The starting design is an 89-residue minibinder that rests two helices against a DUF2513 domain-containing protein from Planctomycetaceae.

Target sequence: MKRDMNLIRELLLFYESDCSLPYPDAHDDVIAQHIIWLIEADLIAGRLADSSASGSPRFFFPIDGRVIENNGQEYNYFPLTWNGCEFIDAARDETRWNKTMSIVGGLTFEVIKTYLQTLIVQSVTGLKS

Starting binder: SEKEQRAEAKIRFLARTAKEMKEDKEIIKKFKGSELYELLREIYKMNLRSFIIKVEDLIKFMRENGLDSPKDIKILEKAKKDFEELLND

A model of the two together, with the target as the first chain:
């Protein structure tokens, strides 16, 4: 399964909002795999259960079983880590995100993150005010 | 244990990252001749150096905590070798 950077951004925004934004529109297995990857990358806080085969975890759990209700639906709550907050601070701006995705969207997560952070630094250091 | 689960997660992340960064090299080559190319190369190298350190730190943590199974260490050493080859290419 290939990483979907837009889904990653949507999931992080969803959890940052305390599950108040629309839940991402993707297949449950795709979302589950991305939640596993977000936990592995230390972008959200969660627990992974041991895998029975192939070195891939099959199960994930929220820290302390936390659940949030939104519009009559219950969601497991995965709070952002410090790293997740740093990423979403860089990725929140839709214009910057869309530009980044058009240029380097095919690259690894860390390269995309560093590129976004470089754009922010250039924006701040380029301002005369 | 929590330490064991966290180490397993980091192993999977680092091994996957090593595979993906091999692909990044070919994508970045498509920018040759642009001003963006040098920026992307420097970002790429910086991240490779960071991942080498992360692999080394994880191996040390695993040895200190008795989590250093030969299988897991072999996976991490392969990831480190892959990062080093990409950095020195």

On the binder's first helix, A9, R12, F13 and R16 gather around target E40, while D24, I27 and I28 cover target loop residue L107. The second helix lays L39, I43 and N47 along the target helix spanning E110 to T118. All structures and outcomes here are predictions, with no measured affinities behind them. Residues belong to the binder unless marked as the target's, and the parent is the best design so far.

## Design 1

Q: What does R12V/I43M do?

A: It is expected to hurt badly. In the parent, R12 lies against target E40 and I43 nestles among target V111, T114 and Y115. The variant cannot be placed reliably, so neither change can be singled out.

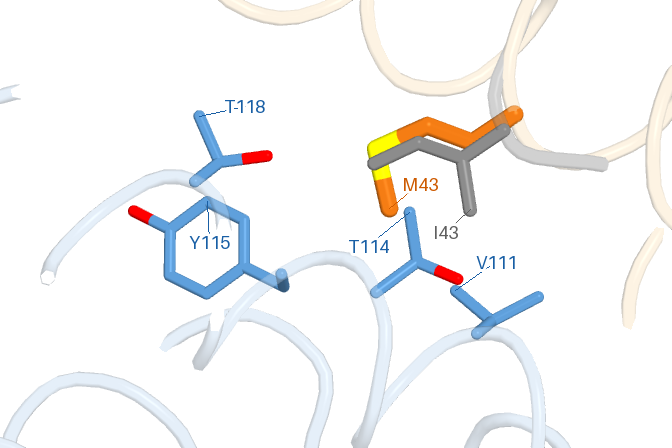
I43M beside target V111, T114, Y115 and T118, with the old side chain gray, the new one orange and target residues blue. The close-ups each come from a single predicted structure, whose polar contacts are dashed; the text goes by what most predictions agree on, which may be fewer bonds.

## Design 2

Q: How does L39M/L40Y fare?

A: It scores far below the parent. The leucines make nonpolar contacts, L39 with target Y115 and T118, and L40 with target V104. Tyrosine may be too bulky here, but there is no dependable pose to check.

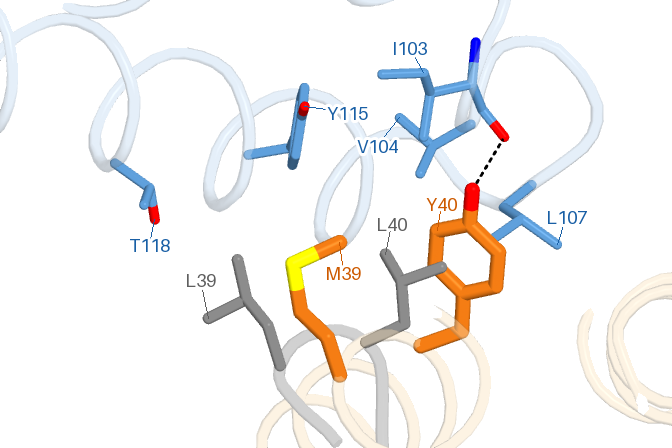
L39M/L40Y with target I103, V104, L107, Y115 and T118.

## Design 3

Q: What happens with R16K?

A: The modelled interaction gets weaker. Lysine still touches target W37, but loses arginine's salt bridge to target E40 and sits near the positive target R3. Arginine's reach seems to matter along with its charge.

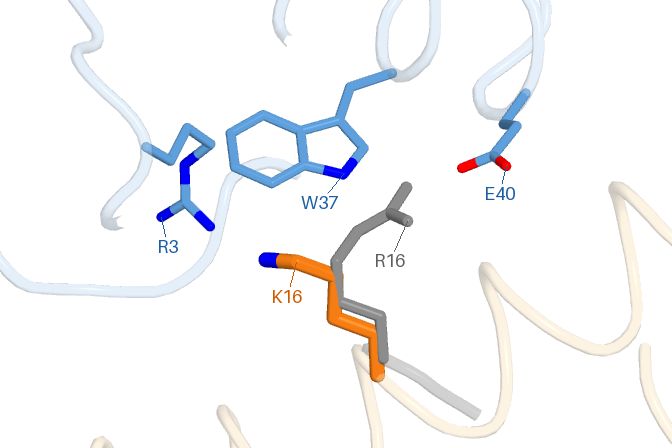
R16K with target R3, W37 and E40.

## Design 4

Q: What comes of Q5N/F13Y?

A: The modelled interface improves, and this becomes the parent. Q5 only grazes target L48, whereas the shorter N5 hydrogen-bonds to its backbone. Y13 keeps the ring against target E40 and A41 and adds a hydrogen bond to target E110. Either change could be responsible.

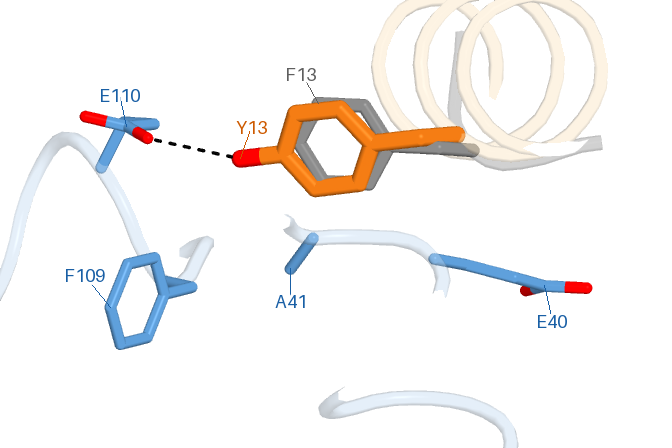
F13Y with target E40, A41, F109 and E110.

## Design 5

Q: How does N47S compare?

A: It is expected to be a weaker binder. N47 leans on target E110 and hydrogen-bonds to target T114, while the shorter serine hardly reaches either. A salt bridge appears between K54 and target E110, apparently without making up the loss.

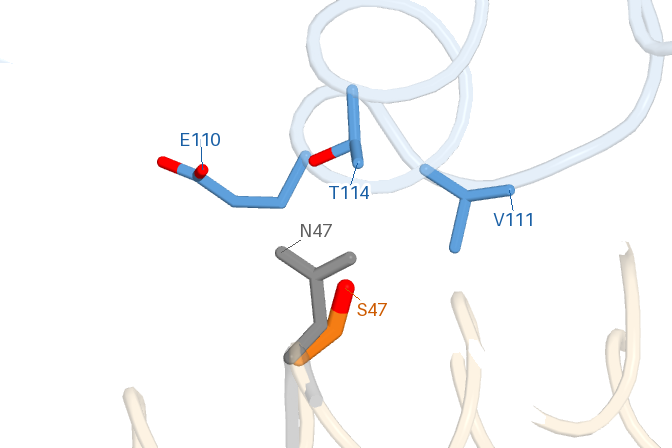
N47S with target E110, V111 and T114.

## Design 6

Q: What about A9N/N47S?

A: The modelled interface deteriorates sharply. S47 behaves as before, and N9 trades alanine's packing on target E40 for glancing contacts. R12 also stops packing against target E40, as does L39 against target Y115. Comparison with N47S alone suggests that A9N carries its own cost.

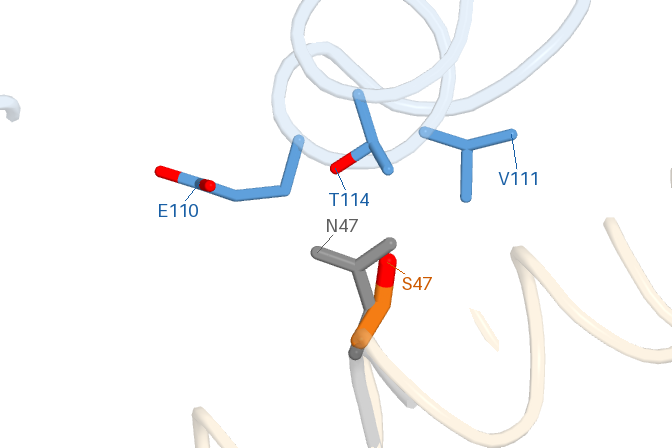
N47S in this pair, with target E110, V111 and T114.

## Design 7

Q: Where does R16Y/F31L land?

A: It scores below the parent. Neutral tyrosine cannot keep the salt bridge to target E40 and only brushes target R3 and W37. L31 loses the contact F31 makes with target I103. Either loss may outweigh a new hydrogen bond from N47 to the backbone of target E110.

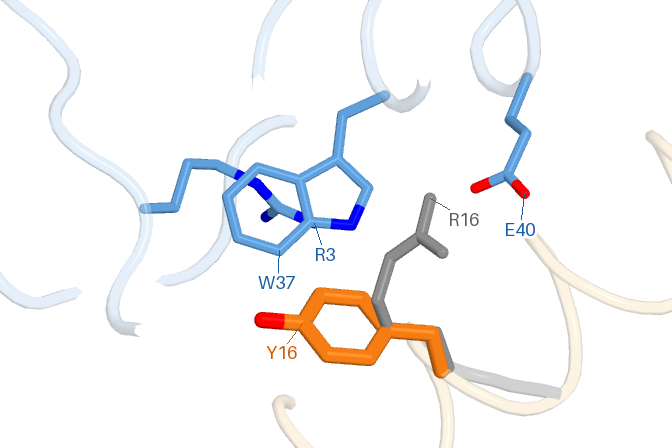
R16Y with target R3, W37 and E40.

## Design 8

Q: What is the effect of Y13N/I28L?

A: It is expected to hurt. N13 still meets target E40 and A41 but lacks the hydrogen bond to target E110. L28, branched differently from isoleucine, only skims target L107. Packing also disappears at M21 and L39, so the cost may be spread across both helices.

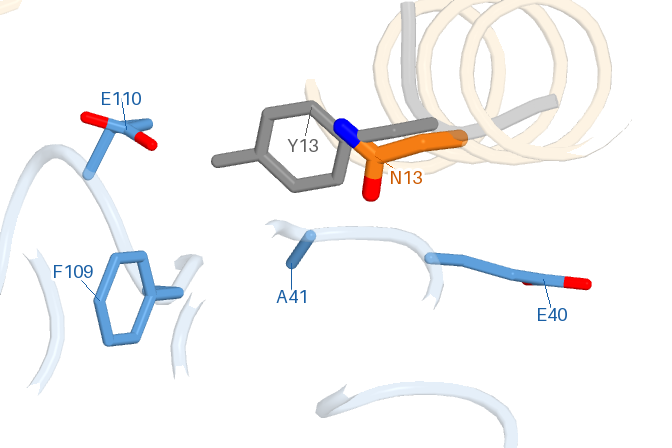
Y13N with target E40, A41, F109 and E110.

## Design 9

Q: How does E8N/R12Y turn out?

A: The modelled interaction weakens. N8 removes a negative charge near target D50, which should ease repulsion. However, Y12 gives up arginine's packing on target E40 and P57 and its hydrogen bond to the backbone of target G55. N5 also loses its bond to target L48.

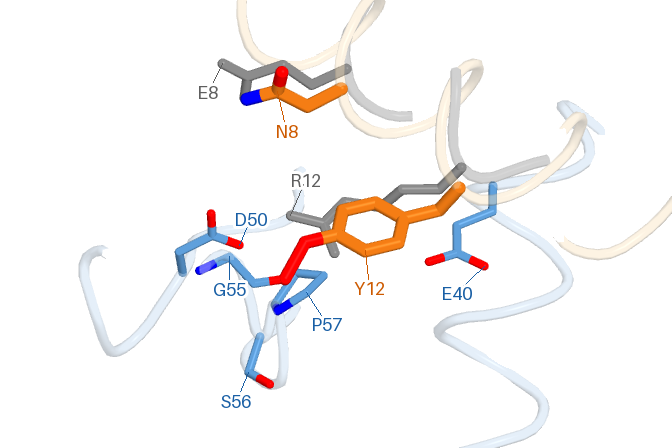
E8N/R12Y with target E40, D50, G55, S56 and P57.

## Design 10

Q: What follows from L39Q/I43S?

A: This is expected to be a much weaker binder. L39 and I43 together cover target V111, T114, Y115 and T118. Polar replacements probably suit that largely nonpolar surface poorly, though the variant's placement is too uncertain to tell.

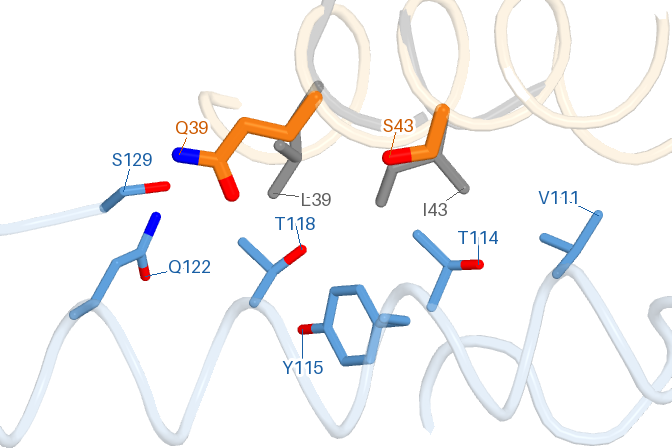
L39Q/I43S laid onto the parent's pose, with target V111, T114, Y115, T118, Q122 and S129.

## Design 11

Q: How about R12Q/M21N?

A: It scores far below the parent. Glutamine lacks the charge and reach of R12 near target E40, G55 and P57, and asparagine is shorter and more polar than the methionine resting on target T108. No trustworthy pose emerges to show which matters more.

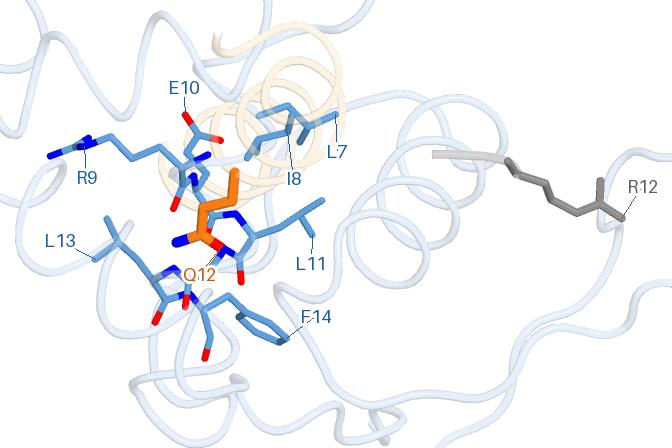
R12Q laid onto the parent's pose, with target residues L7 through F14.

## Design 12

Q: What does Y13F/F51L bring?

A: It is expected to help, and both changes carry forward. F13 packs against target E110 in place of tyrosine's hydrogen bond, while L51 largely withdraws from that glutamate. Target E110 gains a salt bridge from K54 and a backbone hydrogen bond from N47. The smaller side chains may make room for these partners, though neither change is tested alone.

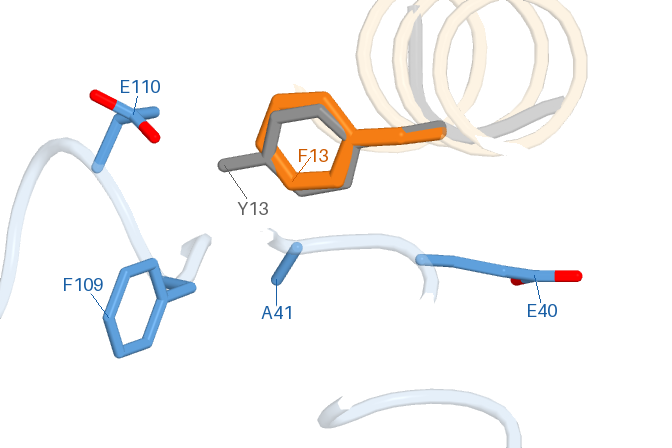
Y13F with target E40, A41, F109 and E110.

## Design 13

Q: How does F13W/I27L perform?

A: The modelled interface deteriorates greatly. W13 still contacts target E40, A41 and E110, and L27 still meets target L107. K54 loses its salt bridge to target E110, but the contacts do not readily explain so large a drop.

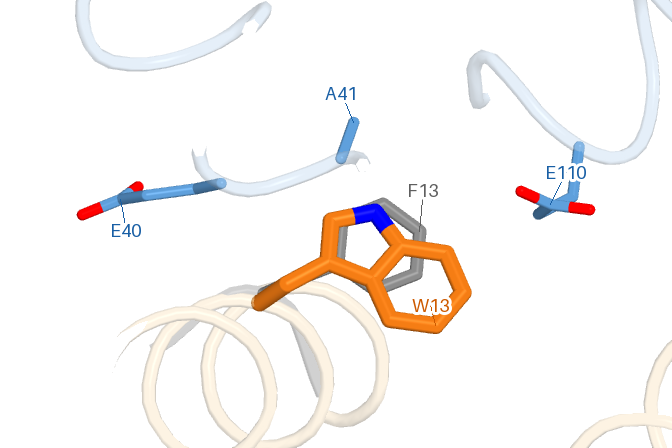
F13W with target E40, A41 and E110.

## Design 14

Q: What results from R12Q/I28R?

A: The modelled interaction gets much weaker. Q12 loses arginine's contacts with target G55 and P57, along with the salt bridge to target D50 seen in this parent. Charged R28 leaves the nonpolar target L107. The binder also sits differently, which makes the cause hard to localize.

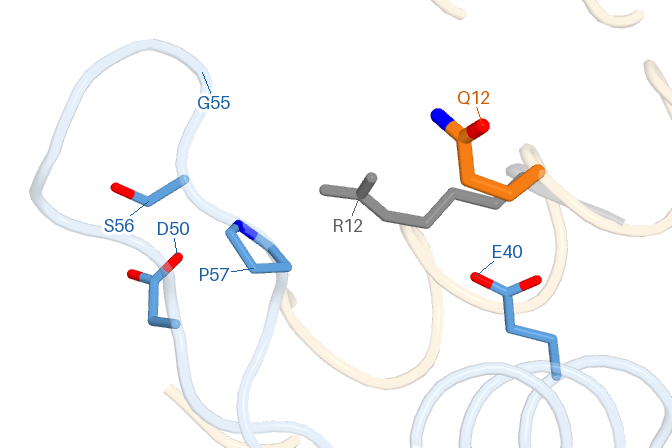
R12Q with target E40, D50, G55, S56 and P57.

## Design 15

Q: Where does A9M/M21F stand?

A: It scores below the parent. Both larger side chains touch more surface, M9 adding target I39 and L48, and F21 adding target E110. Yet target E110 loses its backbone bond from N47 and its salt bridge from K54, so the extra bulk may displace more useful contacts.

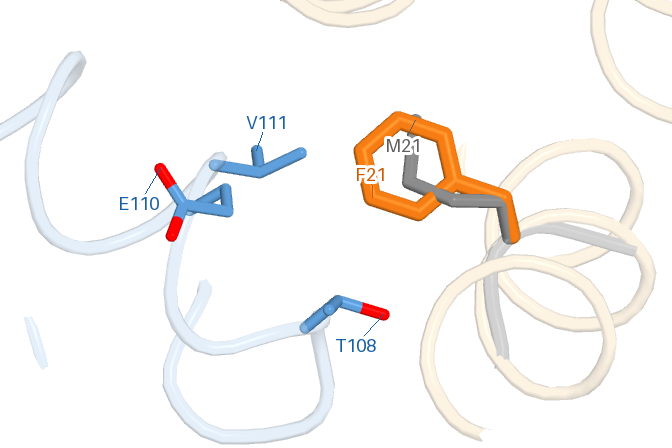
M21F with target T108, E110 and V111.

## Design 16

Q: What does N47S do on the current parent?

A: The modelled interaction gets stronger, and the change is kept. Serine now preserves asparagine's hydrogen bonds to target T114 and the backbone of target E110, and adds packing on target V111. Elsewhere, K10 meets target D42, F13 meets target F109 and E20 hydrogen-bonds to target T108, while R12, F13 and R16 shed some packing. This parent differs from that of design 5 only by Y13F/F51L, which may let serine settle closer.

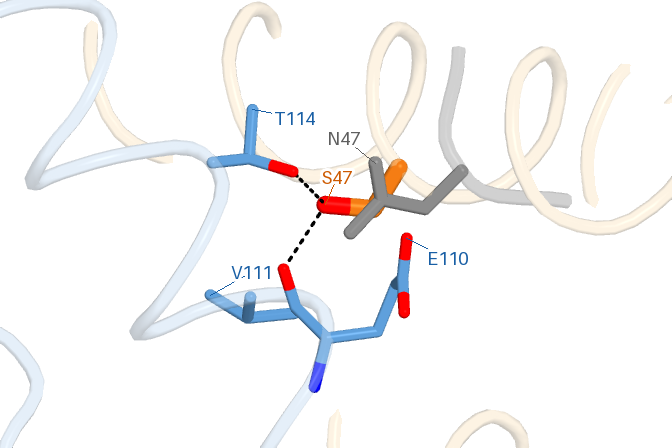
N47S with target E110, V111 and T114.

## The final design

Design 16 is the best overall and is expected to be a far stronger binder than the start. It carries Q5N/N47S/F51L, with position 13 back at phenylalanine.

Final binder: SEKENRAEAKIRFLARTAKEMKEDKEIIKKFKGSELYELLREIYKMSLRSLIIKVEDLIKFMRENGLDSPKDIKILEKAKKDFEELLND

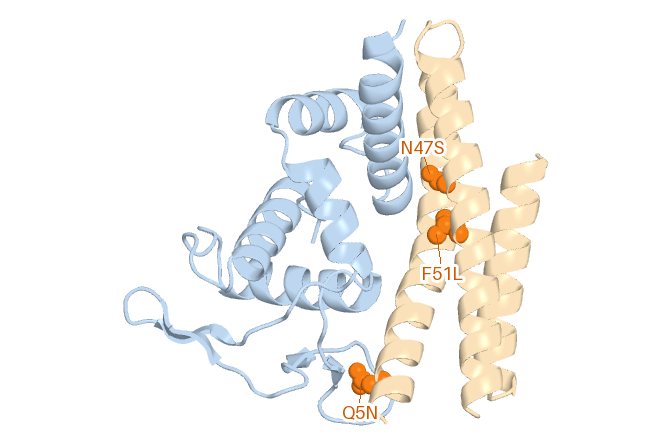
The final complex, with the target pale blue, the binder pale orange and side chains that differ from the start as orange spheres.

## What this target wants

On the binder's first helix, the predictions favor arginines at 12 and 16 facing target E40, with a small alanine at 9 and phenylalanine at 13. Asparagine at 5 offers a hydrogen bond to the backbone of target L48.

They also favor keeping the nonpolar M21, I27 and I28 near target L107 and T108, and L39 and I43 along the target helix around Y115. These positions are only tested in pairs, so their individual importance is uncertain. Near target E110, the preferred combination is F13, S47 and L51, with serine expected to help only in that setting.

The predictions argue against replacing the arginines, enlarging position 9 or putting polar side chains on the nonpolar patches. Extra contact from a bulkier residue does not by itself promise a better modelled interface.